Designing a minibinder against acyloxyacyl hydrolase

This site on an alphaproteobacterial acyloxyacyl hydrolase poses a problem of shape and chemistry: a helical binder must cover strands rich in nonpolar side chains while accommodating the charged loops beside them. Every structure and binding effect described here was computed, not measured.

Target sequence: MRTLFLTAVLASTASVSAHAQTIVFGAGYADFSEDVSEDQALISLEYQHRPFHQAKRFSAGWGAALSIDEDGDTHIGAGLIGLYSFSDRWFVEGSVMPGYYNAGNDLNDLGGDFQIRSLFGLGYNLNNGNSVSVAITHKSNASTNHENPGVNAFLVRYHLGF

Starting binder, 81 residues: DKDELVREFLEALEDDDGDDYFGFLAMALFFAFAHGSHVDGKELLRLVREVRDAAENGEDDEEIMRAALRLFAFLAKIASQ

Predicted structure:
Amino acid sequence: MRTLFLTAVLASTASVSAHAQTIVFGAGYADFSEDVSEDQALISLEYQHRPFHQAKRFSAGWGAALSIDEDGDTHIGAGLIGLYSFSDRWFVEGSVMPGYYNAGNDLNDLGGDFQIRSLFGLGYNLNNGNSVSVAITHKSNASTNHENPGVNAFLVRYHLGF
Amino acid sequence: DKDELVREFLEALEDDDGDDYFGFLAMALFFAFAHGSHVDGKELLRLVREVRDAAENGEDDEEIMRAALRLFAFLAKIASQ
């Protein structure tokens, strides 16, 4: 696997990324909103399937993601991913992934197992369909329970195109 | 505020080149309003327009990145309250 930035073939790289499947590795920090909750480092793995819609700058596709933090809080979800390429290098990403959340302890309870992960990210295309990005995510139960404390996370991500 | 956002959406839907922008605007709006009751819709729209304008005017990557970073920072602030 190439881990180095090689060439500045920006348009070709962006096109390959838009048309290929992608695995996204993430690491970051979850910030639980409860006063007594502990903030935790987390990792994530996300699969983004080849887009089913492709316009000049915008693409939409399916994906799935798994995350786990130091307390064992986990979420697995699947949903929609949108990408907007505003230059040959830069893109923004949005996604919505309903799924299941299991708290690793009582302090990290989010008011229910059903949690929707929303994400907004800013990415930079490298080469060979690979990219790096930063993202903010939010999990909420979409008011399916009375309590909906939510949790935010900040991620640094590596996107591996294949 | 709200009226301006709705108007921008309608214009994006009717624009021949608007389907790229419509997707971008929808992503930004969804994220912002999913997280915050105190969203400055005027500022959000301004930031989204700056990214679009920089991209469409062929600004260099640094200028486009600065616009996108300002939008990202605004959304991160909304998510953090």

Each mutant was built on the best binder so far, called the working design.

1. Binder aspartates 19 (in a loop) and 61 (helix 4) were changed to glutamate. Their original contacts were unknown, since the starting binder could not be placed reliably. The mutant behaved in prediction as a roughly equivalent binder and was not kept. Its Glu61 hydrogen-bonded to target Ser87 and Trp90, without evident benefit.

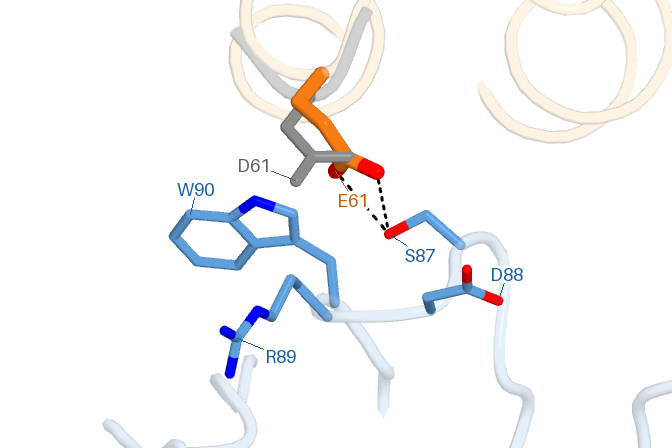
Aspartate 61 to glutamate near target Ser87 and Trp90, with the old side chain gray, the new orange and target residues blue. Throughout, dashed lines are the polar contacts of just the one model drawn; only those that persist from model to model count as bonds in the text.

2. Helix 2 took methionine 27 to threonine and alanine 28 to isoleucine, again with no known prior contacts. The pair weakened predicted binding and was dropped. Placement remained uncertain, so contacts offered no explanation.

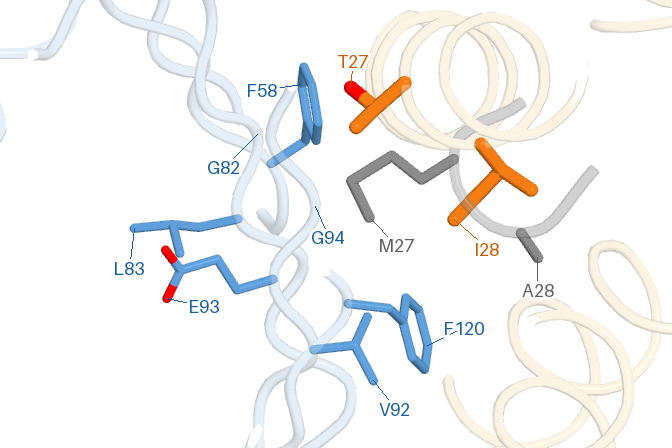
Methionine 27 to threonine and alanine 28 to isoleucine, near target Phe58 and Phe120.

3. Helix 4, likewise unplaced, took isoleucine 64 to alanine and methionine 65 to glycine. With these acquired, the complex was predicted to be far more stable, and both were kept. Binder Ala64 rested against target Phe86, while Gly65 grazed Phe86 and Trp90. Removing bulk probably let the helix approach these rings.

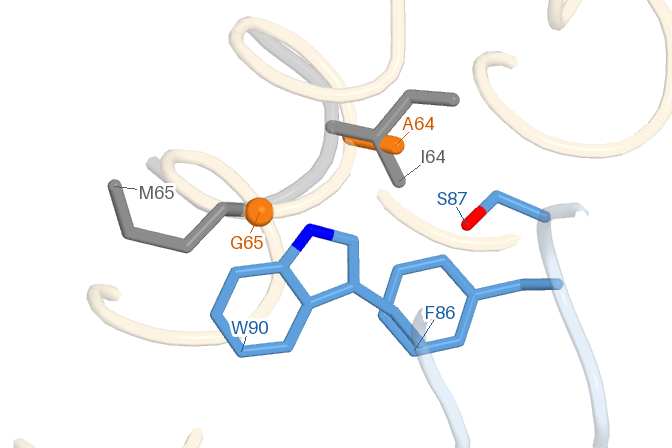
Isoleucine 64 to alanine and methionine 65 to glycine, near target Phe86 and Trp90.

4. The changes were leucine 13 to methionine, arginine 52 to asparagine, alanine 55 to tyrosine and glutamate 56 to glutamine. Only Ala55, in binder helix 3, had made substantial contact, with target Arg57 and Phe86. Binding was expected to be severely compromised, and the mutant was dropped. It had no dependable placement, perhaps because tyrosine overfilled that space.

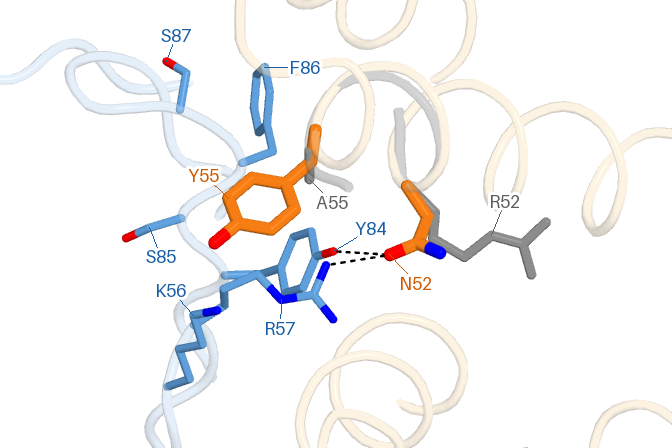
Alanine 55 to tyrosine and arginine 52 to asparagine, near target Arg57, Tyr84 and Phe86.

5. Aspartate 19 went to glutamate, histidine 35 to phenylalanine, aspartate 60 to proline and leucine 75 to phenylalanine. Binder His35 had hydrogen-bonded to target His138 and Asn152, and Leu75 had touched target Phe120. With these in place, the modelled binder underperformed the working design and was dropped. Its Phe35 lay across the strands but gave up those bonds, and its Phe72 left target Leu122. Such losses may have outweighed the new packing.

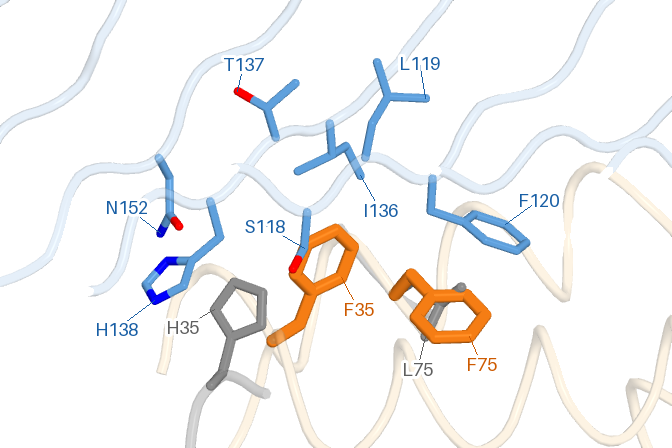
Histidine 35 and leucine 75 to phenylalanine, near target Phe120, His138 and Asn152.

6. Methionine 27 went to histidine and alanine 28 to leucine. The methionine had lain over target Phe58, Gly82, Glu93 and Gly94; the alanine had brushed Phe120. The mutant behaved in prediction as a badly compromised binder and was dropped. No clear binding mode remained; a polar ring may fit the glycine-lined patch less well than flexible methionine.

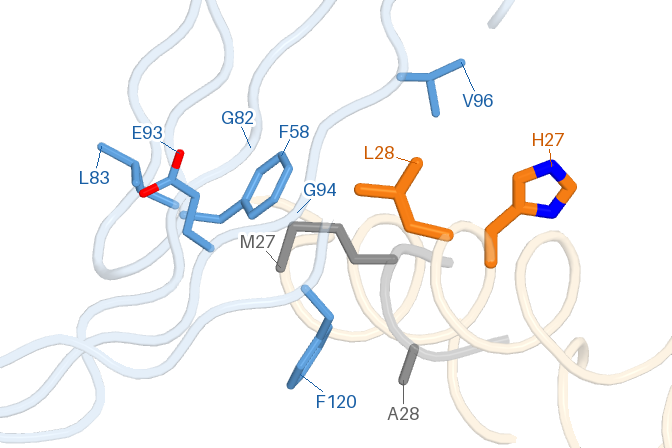
Methionine 27 to histidine and alanine 28 to leucine, overlaid on the earlier pose near target Phe58, Gly94 and Phe120.

7. Alanine 68 went to leucine and leucine 69 to phenylalanine. Both had touched target Leu122 from helix 4, and the alanine also Phe86. The changes greatly weakened predicted binding and were dropped. The binder lost its defined position, plausibly because added bulk pushed the helix away.

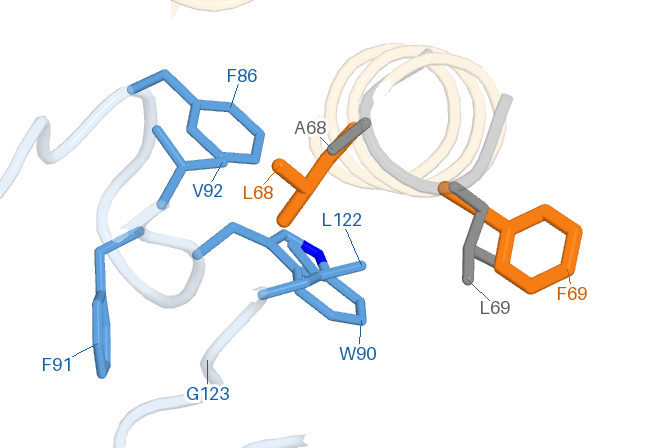
Alanine 68 to leucine and leucine 69 to phenylalanine, overlaid on the earlier pose near target Phe86 and Leu122.

8. Alanines 34 and 54 went to leucine, and alanines 55 and 64 to histidine. The first pair had scarcely reached the target, while the second had pressed against its Phe86. With these changes the computed complex was far less stable, so none was kept. Placement became unreliable, possibly through crowding around Phe86.

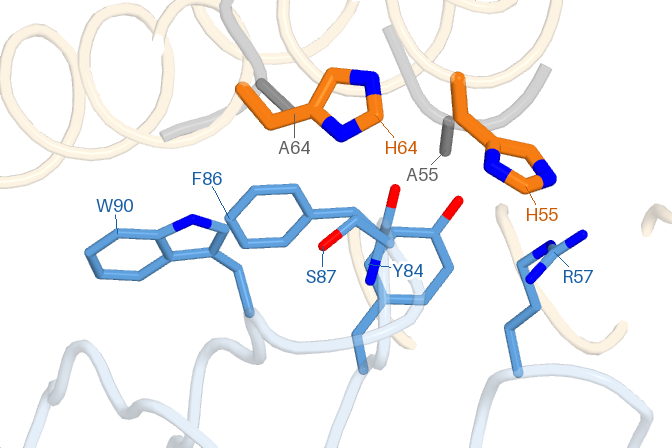
Alanines 55 and 64 to histidine, near target Arg57 and Phe86.

9. Glutamate 56 went to aspartate and aspartate 61 to glutamate. The former had grazed target Arg57; the latter had engaged Ser87, Arg89 and Trp90. Binding was expected to improve, and both changes were kept. Binder Asp56 formed a salt bridge with Arg57, and Glu61 added a hydrogen bond to the backbone of target Asp88, despite their like charges. The salt bridge seemed the likelier cause, as Glu61 had brought no evident gain in mutant 1.

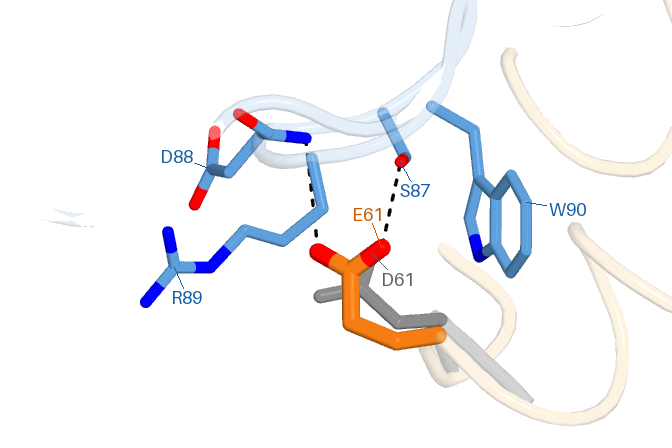
Aspartate 61 to glutamate, near target Ser87, Asp88, Arg89 and Trp90.

10. The changes were phenylalanine 31 to glutamine, alanine 55 to tyrosine, glutamate 61 to phenylalanine and phenylalanine 72 to leucine. Both original rings had covered target Phe120 and Ile136, the alanine had met Phe86, and the glutamate Ser87. The modelled binder fell far short of the working design and was dropped. It found no trustworthy position, perhaps partly through lost aromatic packing.

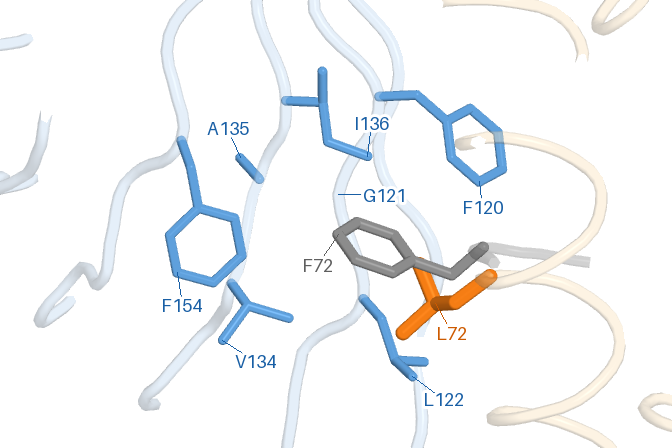
Phenylalanine 72 to leucine, overlaid on the earlier pose near target Phe120, Ile136 and Phe154.

11. Alanine 55 went to aspartate and alanine 68 to valine; both had touched target Phe86. The mutant behaved in prediction as a much poorer binder and was dropped. It could not be placed reliably, suggesting little spare room at one or both positions.

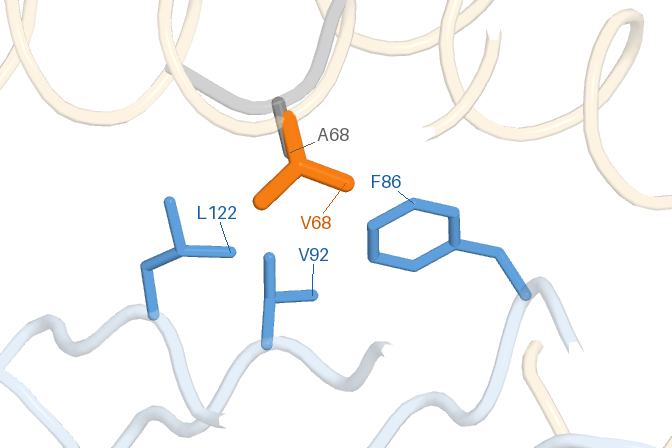
Alanine 68 to valine, overlaid on the earlier pose near target Phe86, Val92 and Leu122.

12. Glutamate 61, bonded to the target's Ser87 loop, went to aspartate, and leucine 71, against target Phe120, to lysine. The pair sharply weakened predicted binding and was dropped. Binder Asp61 retained the loop bonds, whereas Lys71 made no lasting contact. Trading nonpolar packing for a charge was the likelier cause.

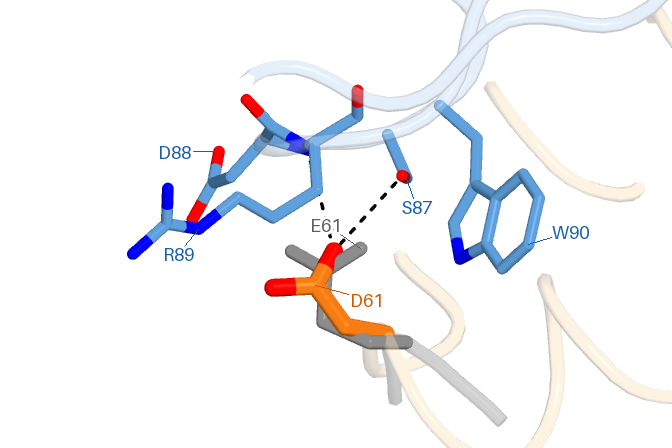
Glutamate 61 to aspartate, near target Ser87, Asp88, Arg89 and Trp90.

13. Phenylalanine 24 went to leucine and alanine 68 to glycine. The ring had reached target Tyr84 and Val92 from helix 2; the alanine had met Phe86 and Leu122. The resulting complex was predicted to be more stable, and both changes were kept. Binder Leu24 retained Tyr84, while Gly68 only skimmed its neighbors. Contacts alone did not explain the gain, though crowding may have eased.

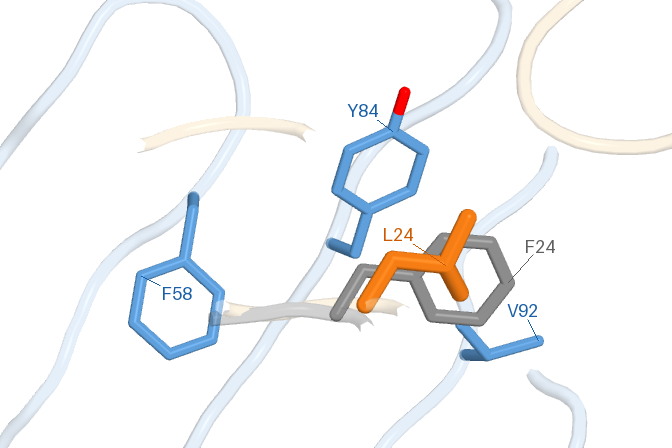
Phenylalanine 24 to leucine, near target Phe58, Tyr84 and Val92.

14. Leucine 24, against target Tyr84, and histidine 35, against target His138 and bonded to Asn152, both went to phenylalanine. Binding was expected to suffer, and neither was kept. Binder Phe24 regained target Val92, and Phe35 reached target Phe120 and Ile136 but lost the hydrogen bond. The rings may have shifted helix 2, whose Met27 and Phe31 lost some packing.

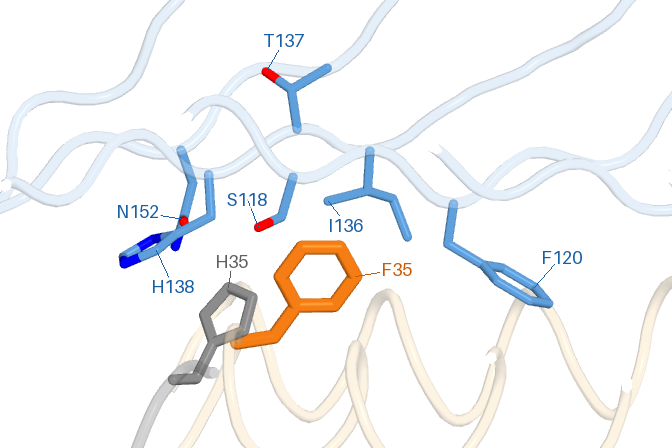
Histidine 35 to phenylalanine, near target Phe120, Ile136 and His138.

15. Leucine 13 went to valine, phenylalanine 30 to asparagine, and histidine 35 and leucine 75 to phenylalanine. The first had lacked a steady partner; the others had met target Val96, His138 and Phe120, respectively. With these in place, the modelled binder outperformed the working design and replaced it. Its Asn30 and Phe35 made only glancing contact and Phe75 stayed on Phe120, but its Ala34 backbone now bonded to His138, and Leu24 and Met27 gained packing. Helix 2 may have settled better, though no single change could be credited.

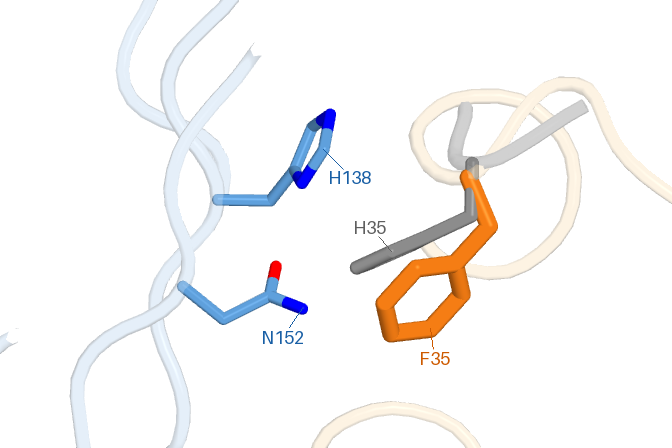
Histidine 35 to phenylalanine, near target His138 and Asn152.

16. Leucine 24, against target Tyr84 and Val92, went to phenylalanine, and glycine 65, just brushing target Trp90, to alanine. The mutant behaved in prediction as a compromised binder and was dropped. Binder Phe24 kept the same partners and Ala65 pressed on Trp90, but Glu61 lost its backbone hydrogen bond to that tryptophan. Either enlargement may have hindered close approach.

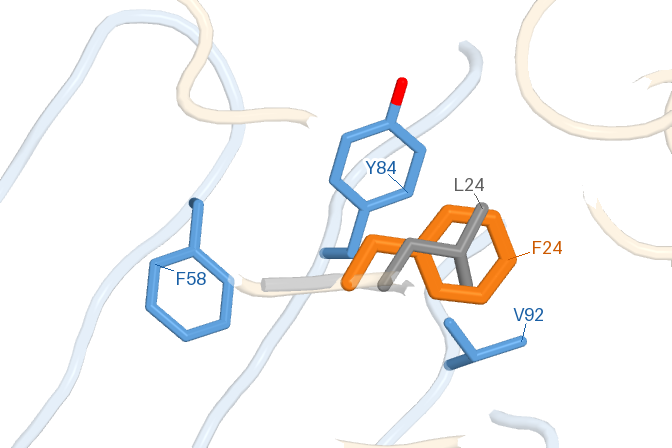
Leucine 24 to phenylalanine, near target Phe58, Tyr84 and Val92.

The best design was mutant 15, which also carried the changes from mutants 3, 9 and 13 and was predicted to bind far better than the starting binder.

Final sequence: DKDELVREFLEAVEDDDGDDYFGLLAMALNFAFAFGSHVDGKELLRLVREVRDAADNGEDEEEAGRAGLRLFAFFAKIASQ

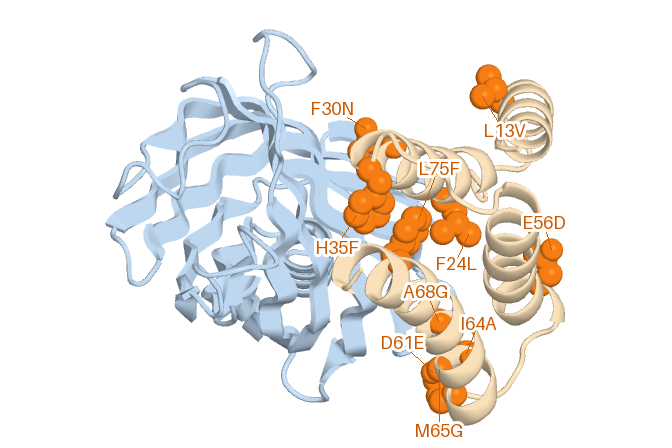
The final complex, with the target pale blue, the binder pale orange and side chains that differ from the start as orange spheres.

Overall, the predictions favored nonpolar cover for the strands: binder Leu24 and Met27 against target Tyr84 and Val92, binder Phe31 and Phe72 around target Ile136, and binder Leu71 and Phe75 on target Phe120. At the edges they favored acidic binder residues, with Asp19 and Asp56 pairing with target Arg57 and Glu61 hydrogen-bonding to the target's Ser87 loop.

Near target Phe86 and Trp90, they favored small binder residues: alanine at 55 and 64, and glycine at 65 and 68. The things to avoid appeared to be bulk at those positions, phenylalanine at 24, and polar replacements at 27, 31 or 71. Because changes always came in groups, each of these preferences remained an inference.